A binder at this site on UPF0235 protein A4E34_00948, from Methanomicrobiales, has to suit three kinds of chemistry at once: exposed backbone along a strand and its adjoining loop, aliphatic side chains, and lysines on a nearby helix. Covering such a surface displaces water, so buried polar groups need new partners. The binder examined here is a nanobody. All structures and effects on binding are computed estimates that only experiments could confirm.

Target sequence: MPDLSAAVTGEQQGVVIALDVSAGAKADLFPAGYNEWRRSIGCRVSAPAVEGRANKAIVKLVAATLGVPASSVSILSGATSSQKRVLVAGLSREQVLGRLSPEH

Starting nanobody: QVQLVESGGGLVQPGGRLRLSCAASGFTFSRYNMQWYRQSPGTERELVAAIYAVGGTTDYGDSVKGRFTISRDNAKTTVYLEMNSLKPEDTATYYCSALRGLEEYWGRGTQVTVSS

Here is the predicted structure of the unmutated complex.
Amino acid sequence: MPDLSAAVTGEQQGVVIALDVSAGAKADLFPAGYNEWRRSIGCRVSAPAVEGRANKAIVKLVAATLGVPASSVSILSGATSSQKRVLVAGLSREQVLGRLSPEH
Amino acid sequence: QVQLVESGGGLVQPGGRLRLSCAASGFTFSRYNMQWYRQSPGTERELVAAIYAVGGTTDYGDSVKGRFTISRDNAKTTVYLEMNSLKPEDTATYYCSALRGLEEYWGRGTQVTVSS
């Protein structure tokens, strides 16, 4: 199991997750592996990287995976890049890490 | 009622400058990421610039980086796009957009034409 902890940071307004995004993928998948070099968690969305569709799909997928409302997830940086940071309000860092763990 | 109203577009010569404004109302402006998109006929809208609600950092599309600056004034509920060194390929309709979670709003757009 990759250690995701370097990609997940507790901050004042919530928990920040560093993402390595693949848009236009065959299916949605999050978490989708771990990029050791960039210290970011893979996130695959089928939505294309046009007209903000991938960014909305990322928000939806992250929120669904973590069991939080979509309004609790926002992009903090990288709207024009595959390397994005998202903020998750309403969970602790430990809760986020626990919910990203696969069923084993 | 949510409104996003763009202004400041027009006809300008290559190398010129324009400042676009987007006045927002009907939602809690400070909680939304604000964006500028543009679209030329026959193309899909492309994200030009983003300014984030949290932290206020910015990102730009590769074709405008170094020439355009996005900013926001939460007290005036307005987002701006300062456009410098304009090129004919910047000709497009420019749209203001607001995003929070999956909640997304768009303005009607303002035309920018760069031609000699």
């Amino acid at each position: 199991m990759p250690d995701l902890s370097a990609a997940v940071t507790g901050e004042q307004q919530g928990v920040v997750i560093a993402l390595d995004v693949s848009a236009g993928a065959k299916a949605d998948l999050f978490p989708a592996g771990y990029n050791e070099w960039r210290r970011s968690i893979g996130c695959r969305v089928s939505a294309p990287a046009v007209e903000g569709r991938a960014n909305k799909a990322i928000v939806k997928l992250v929120a669904a995976t973590l069991g939080v409302p979509a309004s609790s997830v926002s992009i903090l940086s990288g709207a024009t890049s595959s390397q994005k940071r998202v903020l998750v309000a309403g969970l602790s860092r430990e809760q986020v890490l626990g919910r990203l763990s696969p069923e084993h | 009622q949510v409104q996003l109203v763009e202004s400041g577009g027009g006809l300008v010569q290559p190398g010129g400058r324009l400042r676009l404004s987007c006045a927002a109302s009907g939602f809690t402006f400070s909680r939304y990421n604000m964006q500028w998109y543009r679209q030329s006929p026959g193309t899909e809208r492309e994200l030009v610039a983003a300014i984030y609600a949290v932290g206020g950092t910015t990102d730009y599309g590769d074709s405008v980086k170094g020439r355009f600056t996005i900013s926001r004034d939460n007290a005036k509920t307005t987002v701006y796009l300062e456009m410098n060194s304009l090129k004919p390929e910047d000709t497009a309709t420019y749209y203001c957009s607001a995003l929070r979670g999956l909640e997304e709003y768009w303005g009607r757009g303002t035309q920018v034409t760069v031609s000699s």

Numbering is sequential along each chain and follows no antibody scheme. In the starting model, the nanobody's CDR2 lies along target residues Ile75 to Ala79, while CDR3 meets the helical surface around target Lys56. CDR1 reaches the backbone of target Ile75, and the framework touches target Val50 to Gly52, Ala79 and Thr80. Each trial makes a swap in the working design, meaning the best so far, and is judged against it.

## Trial 1: p.Tyr52Thr

With p.Tyr52Thr in CDR2, predicted binding is far weaker. The tyrosine rests against target Ile75, Leu76, Ser77 and Ala79 and hydrogen-bonds to the backbone of Gly78 and Ala79. Threonine is probably too short to span this stretch, and the variant has no reliable pose.

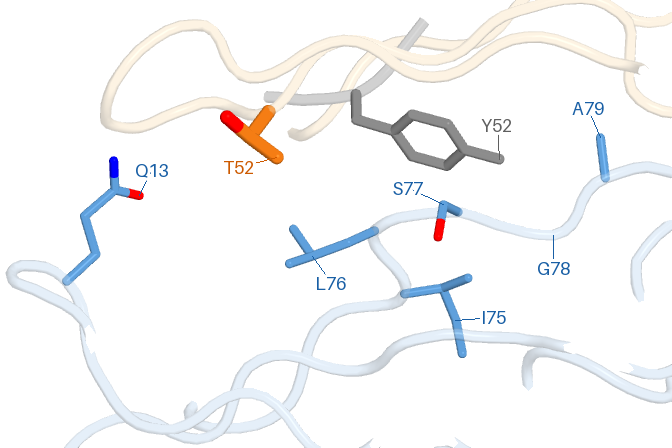
The p.Tyr52Thr swap, with the old side chain gray, the new one orange, and target Gln13 and Ile75 to Ala79 blue. These views use one predicted model apiece and draw its polar contacts as dashes; some don't hold up in repeat predictions, and the text doesn't count them.

## Trial 2: p.Leu102Trp

The CDR3 swap p.Leu102Trp underperforms badly in silico. Leucine nestles among target Lys56, Val59, Lys60 and Ala70, where the lysines also offer hydrocarbon surface. The larger indole may not fit, although the variant's placement is too uncertain to show this.

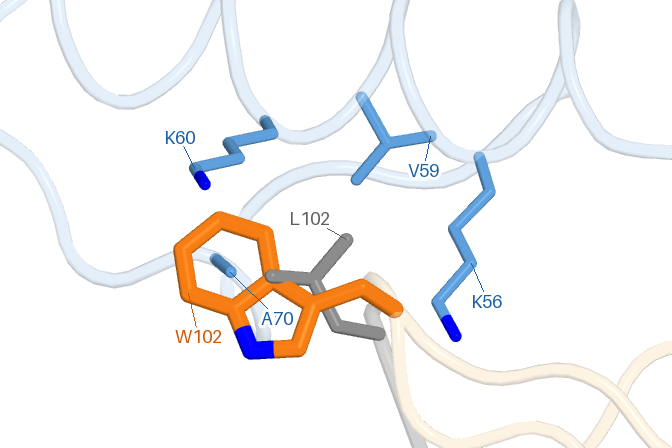
The p.Leu102Trp swap beside target Lys56, Val59, Lys60 and Ala70.

## Trial 3: p.Tyr52Ser

A design carrying p.Tyr52Ser is expected to be a much weaker binder. No dependable pose emerges. Serine, like threonine, keeps a hydroxyl, which suggests that the ring is needed to cover the target strand and carry that group to the loop.

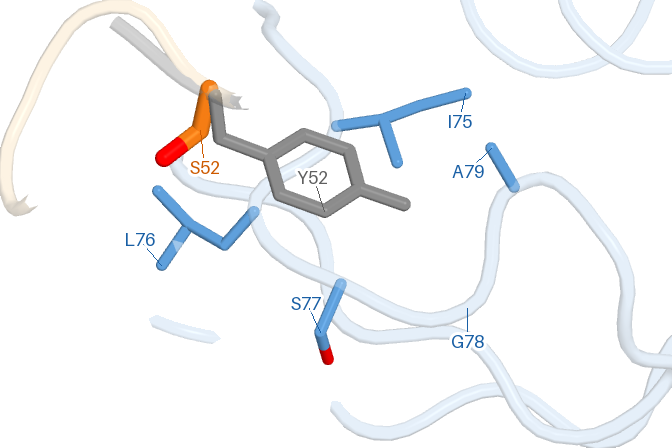
The p.Tyr52Ser variant laid onto the earlier pose, with target Ile75 to Ala79.

## Trial 4: p.Gly101Arg

In CDR3, p.Gly101Arg is far inferior by the score. Glycine only grazes target Val59, Ala70, Ser71 and Val73. A long, charged side chain plausibly lacks room there, and the modelled complex becomes uncertain.

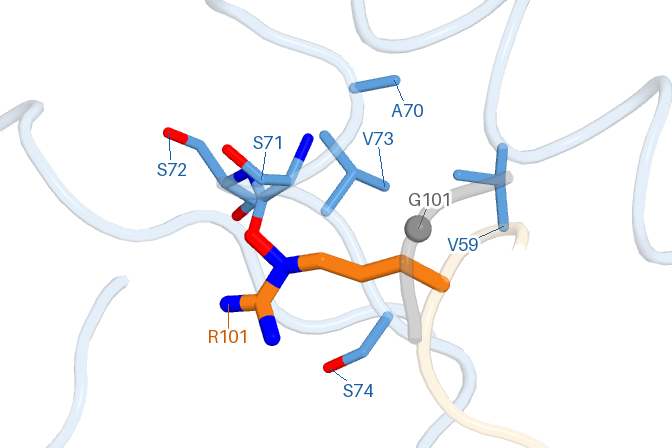
The p.Gly101Arg swap near target Val59 and Ala70 to Ser74.

## Trial 5: p.Glu104Gln

Predicted binding is weaker after p.Glu104Gln in CDR3. Glutamate lies against target Lys56 and forms a salt bridge with it. Glutamine is similar in size but neutral, so lost attraction is the likely cause, though its own contacts cannot be assigned.

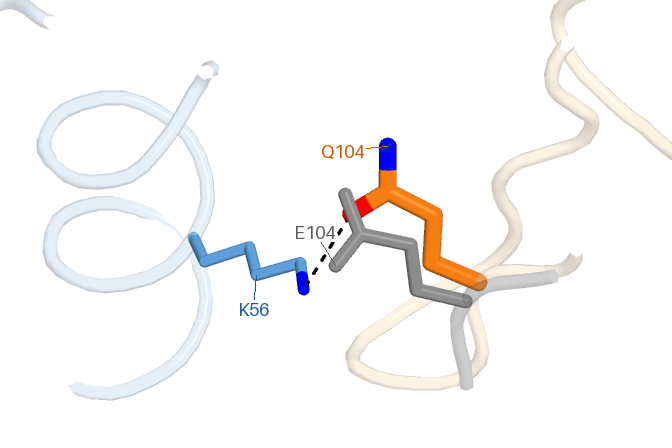
The p.Glu104Gln swap beside target Lys56.

## Trial 6: p.Asp59Asn

The CDR2 swap p.Asp59Asn greatly underperforms in silico. Aspartate hydrogen-bonds to the backbone of target Gly78, whereas the variant cannot be placed reliably. A neutral amide may be a poorer acceptor for that bond than the carboxylate.

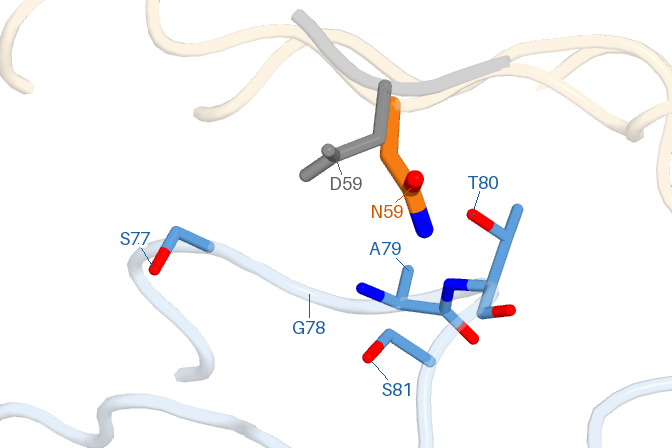
The p.Asp59Asn variant laid onto the earlier pose, with target Ser77 to Ser81.

## Trial 7: p.Asp59Pro

Introducing p.Asp59Pro makes predicted binding much weaker. Proline's side chain cannot hydrogen-bond to target Gly78, and its ring may also distort the nanobody backbone. The model settles on no convincing arrangement.

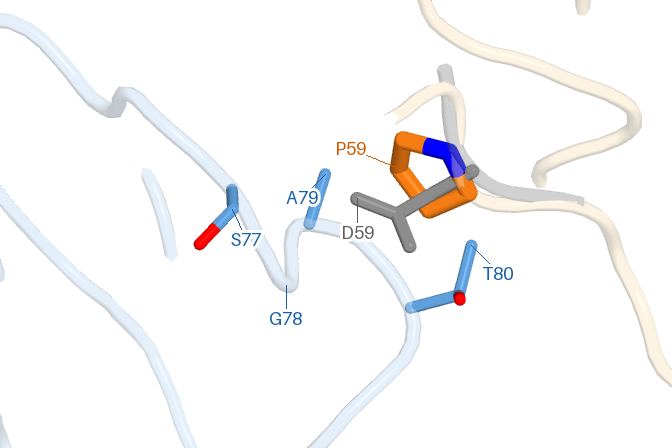
The p.Asp59Pro variant laid onto the earlier pose, with target Ser77 to Thr80.

## Trial 8: p.Thr28Asp

With p.Thr28Asp in CDR1, the nanobody outperforms the working design in silico. The swap adds a negative charge, but neither residue touches the target consistently, so contacts do not explain the gain. Asp28 is carried forward.

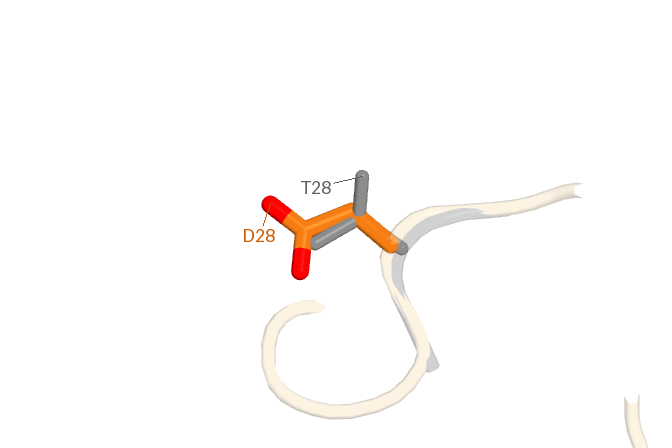
The p.Thr28Asp swap, with no target residue close enough to be drawn.

## Trial 9: p.Val54Ile

The CDR2 swap p.Val54Ile leaves predicted binding about the same. Valine touches target Leu76 and Leu87, while isoleucine touches only Leu76. Their shared nonpolar, beta-branched shape may account for the tolerance. The working design keeps valine.

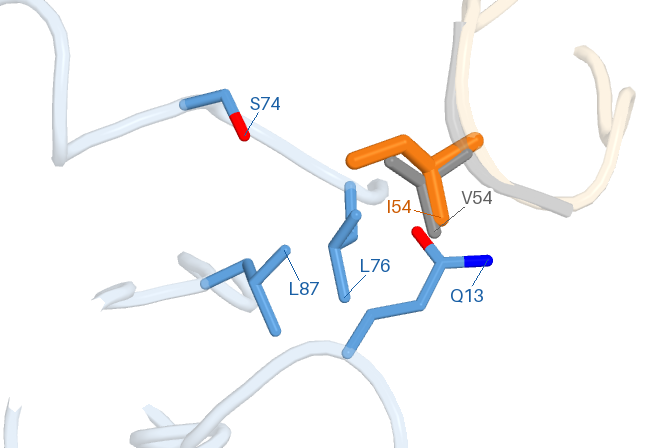
The p.Val54Ile swap among target Gln13, Ser74, Leu76 and Leu87.

## Trial 10: p.Thr57Gly

Also in CDR2, p.Thr57Gly is superior by the score. Threonine hydrogen-bonds to the backbone of target Leu76 and glycine makes no lasting contact, so the interface offers no direct explanation. Glycine's flexibility might let the loop settle more comfortably. Gly57 joins Asp28 in the working design.

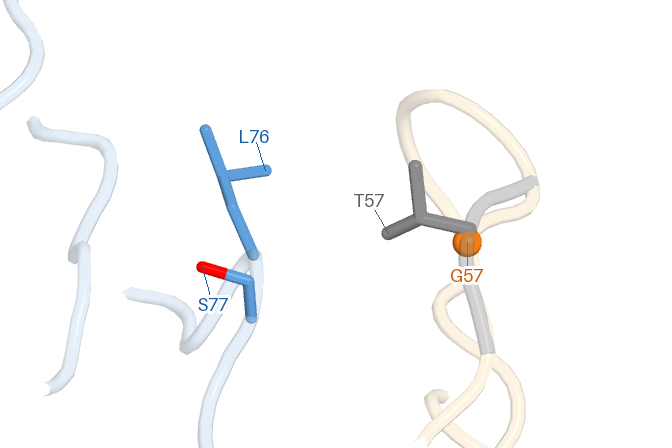
The p.Thr57Gly swap beside target Leu76 and Ser77.

## Trial 11: p.Asp59Tyr

The p.Asp59Tyr variant is expected to be a far weaker binder. A bulky phenol replaces the compact carboxylate that bonds to target Gly78, and probably cannot reproduce its geometry. No trustworthy pose is obtained.

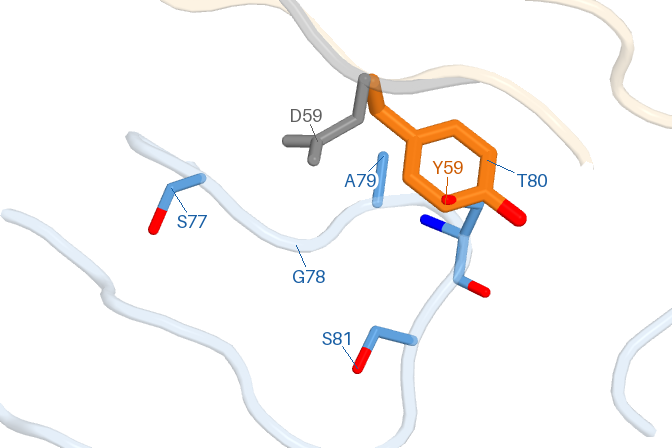
The p.Asp59Tyr variant laid onto the earlier pose, with target Ser77 to Ser81.

## Trial 12: p.Gly101Ser

The p.Gly101Ser swap underperforms in silico. Where glycine merely brushes the surface, serine gains a hydrogen bond to the backbone of target Ala70. That bond may not repay the cost of crowding or of restricting the CDR3 backbone.

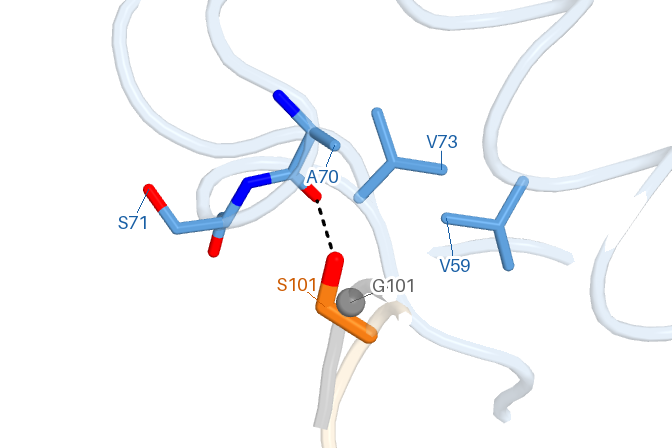
The p.Gly101Ser swap near target Val59, Ala70, Ser71 and Val73.

## Trial 13: p.Val54Asn

Predicted binding is far weaker with p.Val54Asn. Asparagine gives up target Leu76 and Leu87, instead touching and hydrogen-bonding to target Gln13. The polar contact appears to be a poor exchange for covering the leucine patch.

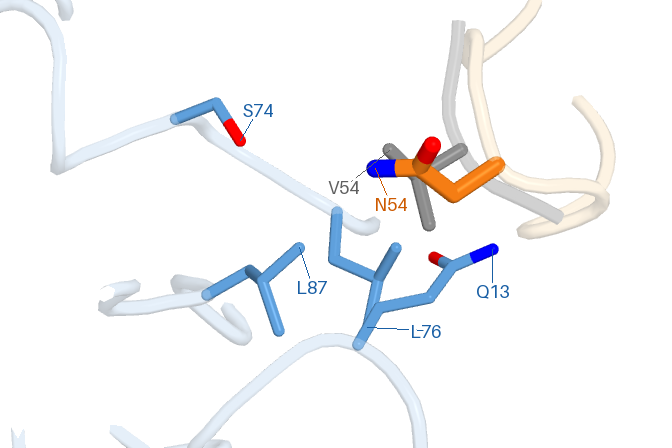
The p.Val54Asn swap among target Gln13, Ser74, Leu76 and Leu87.

## Trial 14: p.Val54Leu

By the score, p.Val54Leu is greatly inferior. Leucine retains target Leu76, loses Leu87 and reaches Gln13. Isoleucine also loses Leu87 without penalty, so the difference probably lies in shape: leucine branches one carbon farther from the backbone.

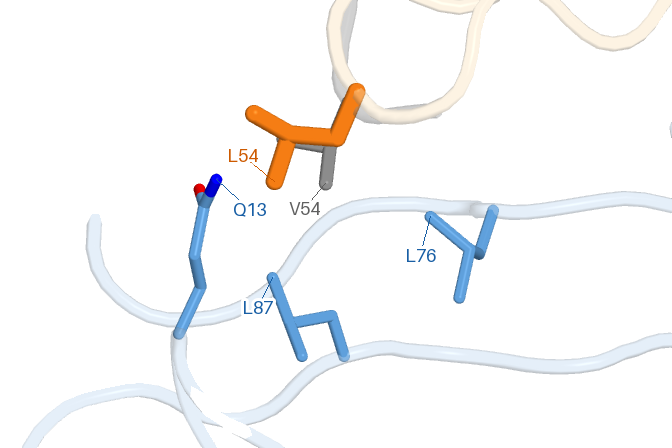
The p.Val54Leu swap among target Gln13, Leu76 and Leu87.

## Trial 15: p.Asp59Trp

In silico, p.Asp59Trp underperforms by a wide margin. The indole lacks the acceptor oxygens that aspartate offers target Gly78 and may crowd the loop. How this variant would dock remains unresolved.

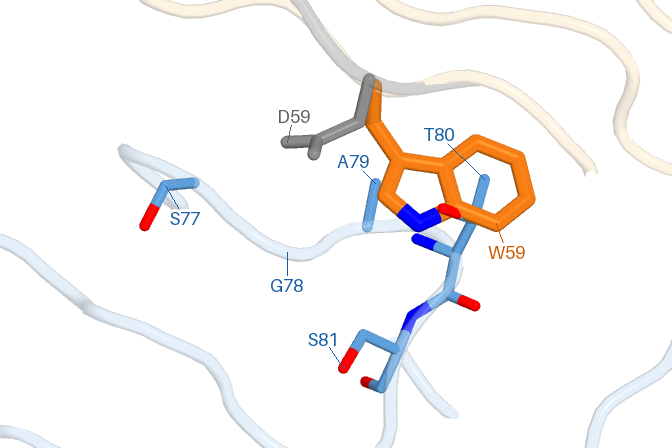
The p.Asp59Trp variant laid onto the earlier pose, with target Ser77 to Ser81.

## Trial 16: p.Asp59Asn

Tried with nanobody Asp28 and Gly57 in place, p.Asp59Asn again gives much weaker predicted binding. The pose is once more unreliable, suggesting that those swaps do not relieve the need for a carboxylate at target Gly78.

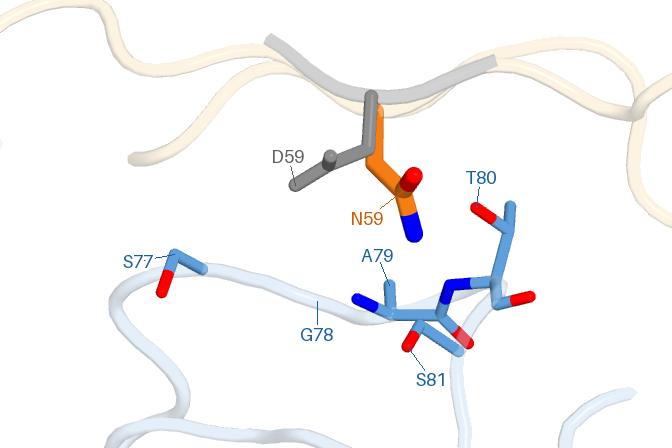
The p.Asp59Asn variant laid onto the earlier pose, beside target Ser77 to Ser81.

## Trial 17: p.Glu104Tyr

The p.Glu104Tyr design is far inferior by the score. The salt bridge to target Lys56 disappears and the pose shifts, with tyrosine lying against target Met1 and Pro2. Nanobody Leu99 also loses target Lys56, and nanobody Leu102 loses target Val59, suggesting that the charge pair helps position CDR3.

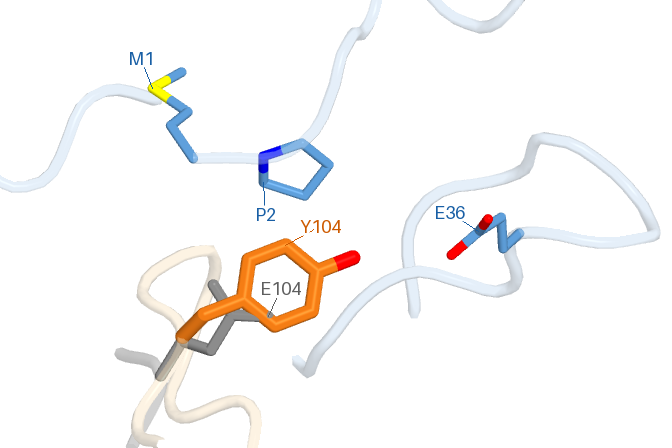
The p.Glu104Tyr swap, with the old binder laid onto the new pose near target Met1, Pro2 and Glu36.

## Trial 18: p.Gly101Tyr

With p.Gly101Tyr, the nanobody is expected to be a much weaker binder. Its placement is uncertain, but a ring is probably too large where glycine skims target Val59 and Ala70. Both tyrosine and arginine cost more than serine, consistent with limited space.

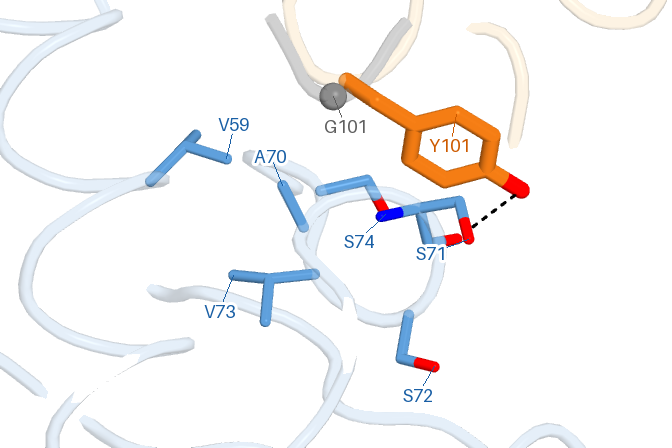
The p.Gly101Tyr swap near target Val59 and Ala70 to Ser74.

## Trial 19: p.Asp59Ser

After p.Asp59Ser, predicted binding is far weaker. No credible pose shows a replacement for the bond to target Gly78. Serine is small and polar, so the missing carboxylate explains the results at this position better than bulk does.

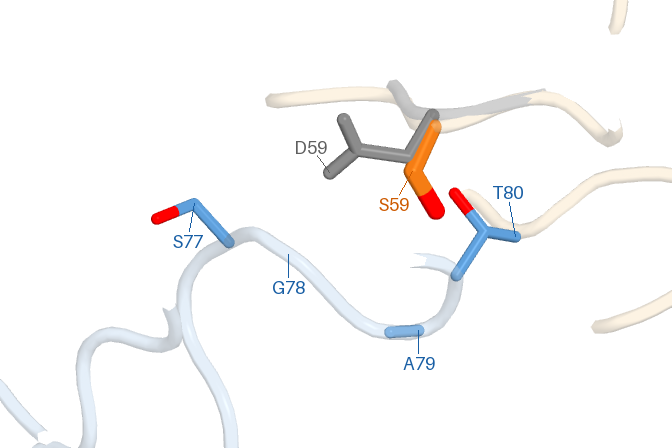
The p.Asp59Ser variant laid onto the earlier pose, with target Ser77 to Thr80.

## The resulting design

The best design overall is p.Thr28Asp + p.Thr57Gly. It is far superior to the start by the score, and its interface is predicted with moderate confidence.

Final nanobody: QVQLVESGGGLVQPGGRLRLSCAASGFDFSRYNMQWYRQSPGTERELVAAIYAVGGGTDYGDSVKGRFTISRDNAKTTVYLEMNSLKPEDTATYYCSALRGLEEYWGRGTQVTVSS

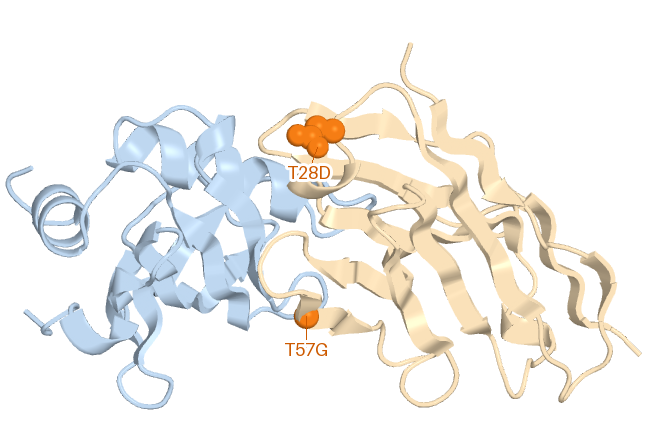
The whole final complex, with the target pale blue, the binder pale orange and the changes p.Thr28Asp + p.Thr57Gly as orange spheres.

Along the target strand and loop, the predictions favor tyrosine at nanobody position 52 for packing and backbone hydrogen bonds, aspartate at 59 facing target Gly78, and valine or isoleucine at 54 against target Leu76. On the helical surface they favor leucine at nanobody position 102, glycine at 101 and an acidic residue at 104 paired with target Lys56. Nanobody Asn33, Tyr37 and Tyr60 add hydrogen bonds, and Glu44, Arg45, Leu47 and Leu99 add packing, but their alternatives are untested.

The predictions also favor nanobody Asp28 and Gly57, although neither holds a steady contact. They disfavor shrinking the nanobody's Tyr52, removing the carboxylate at 59 or 104, adding bulk at 101 or 102, and placing leucine or asparagine at 54.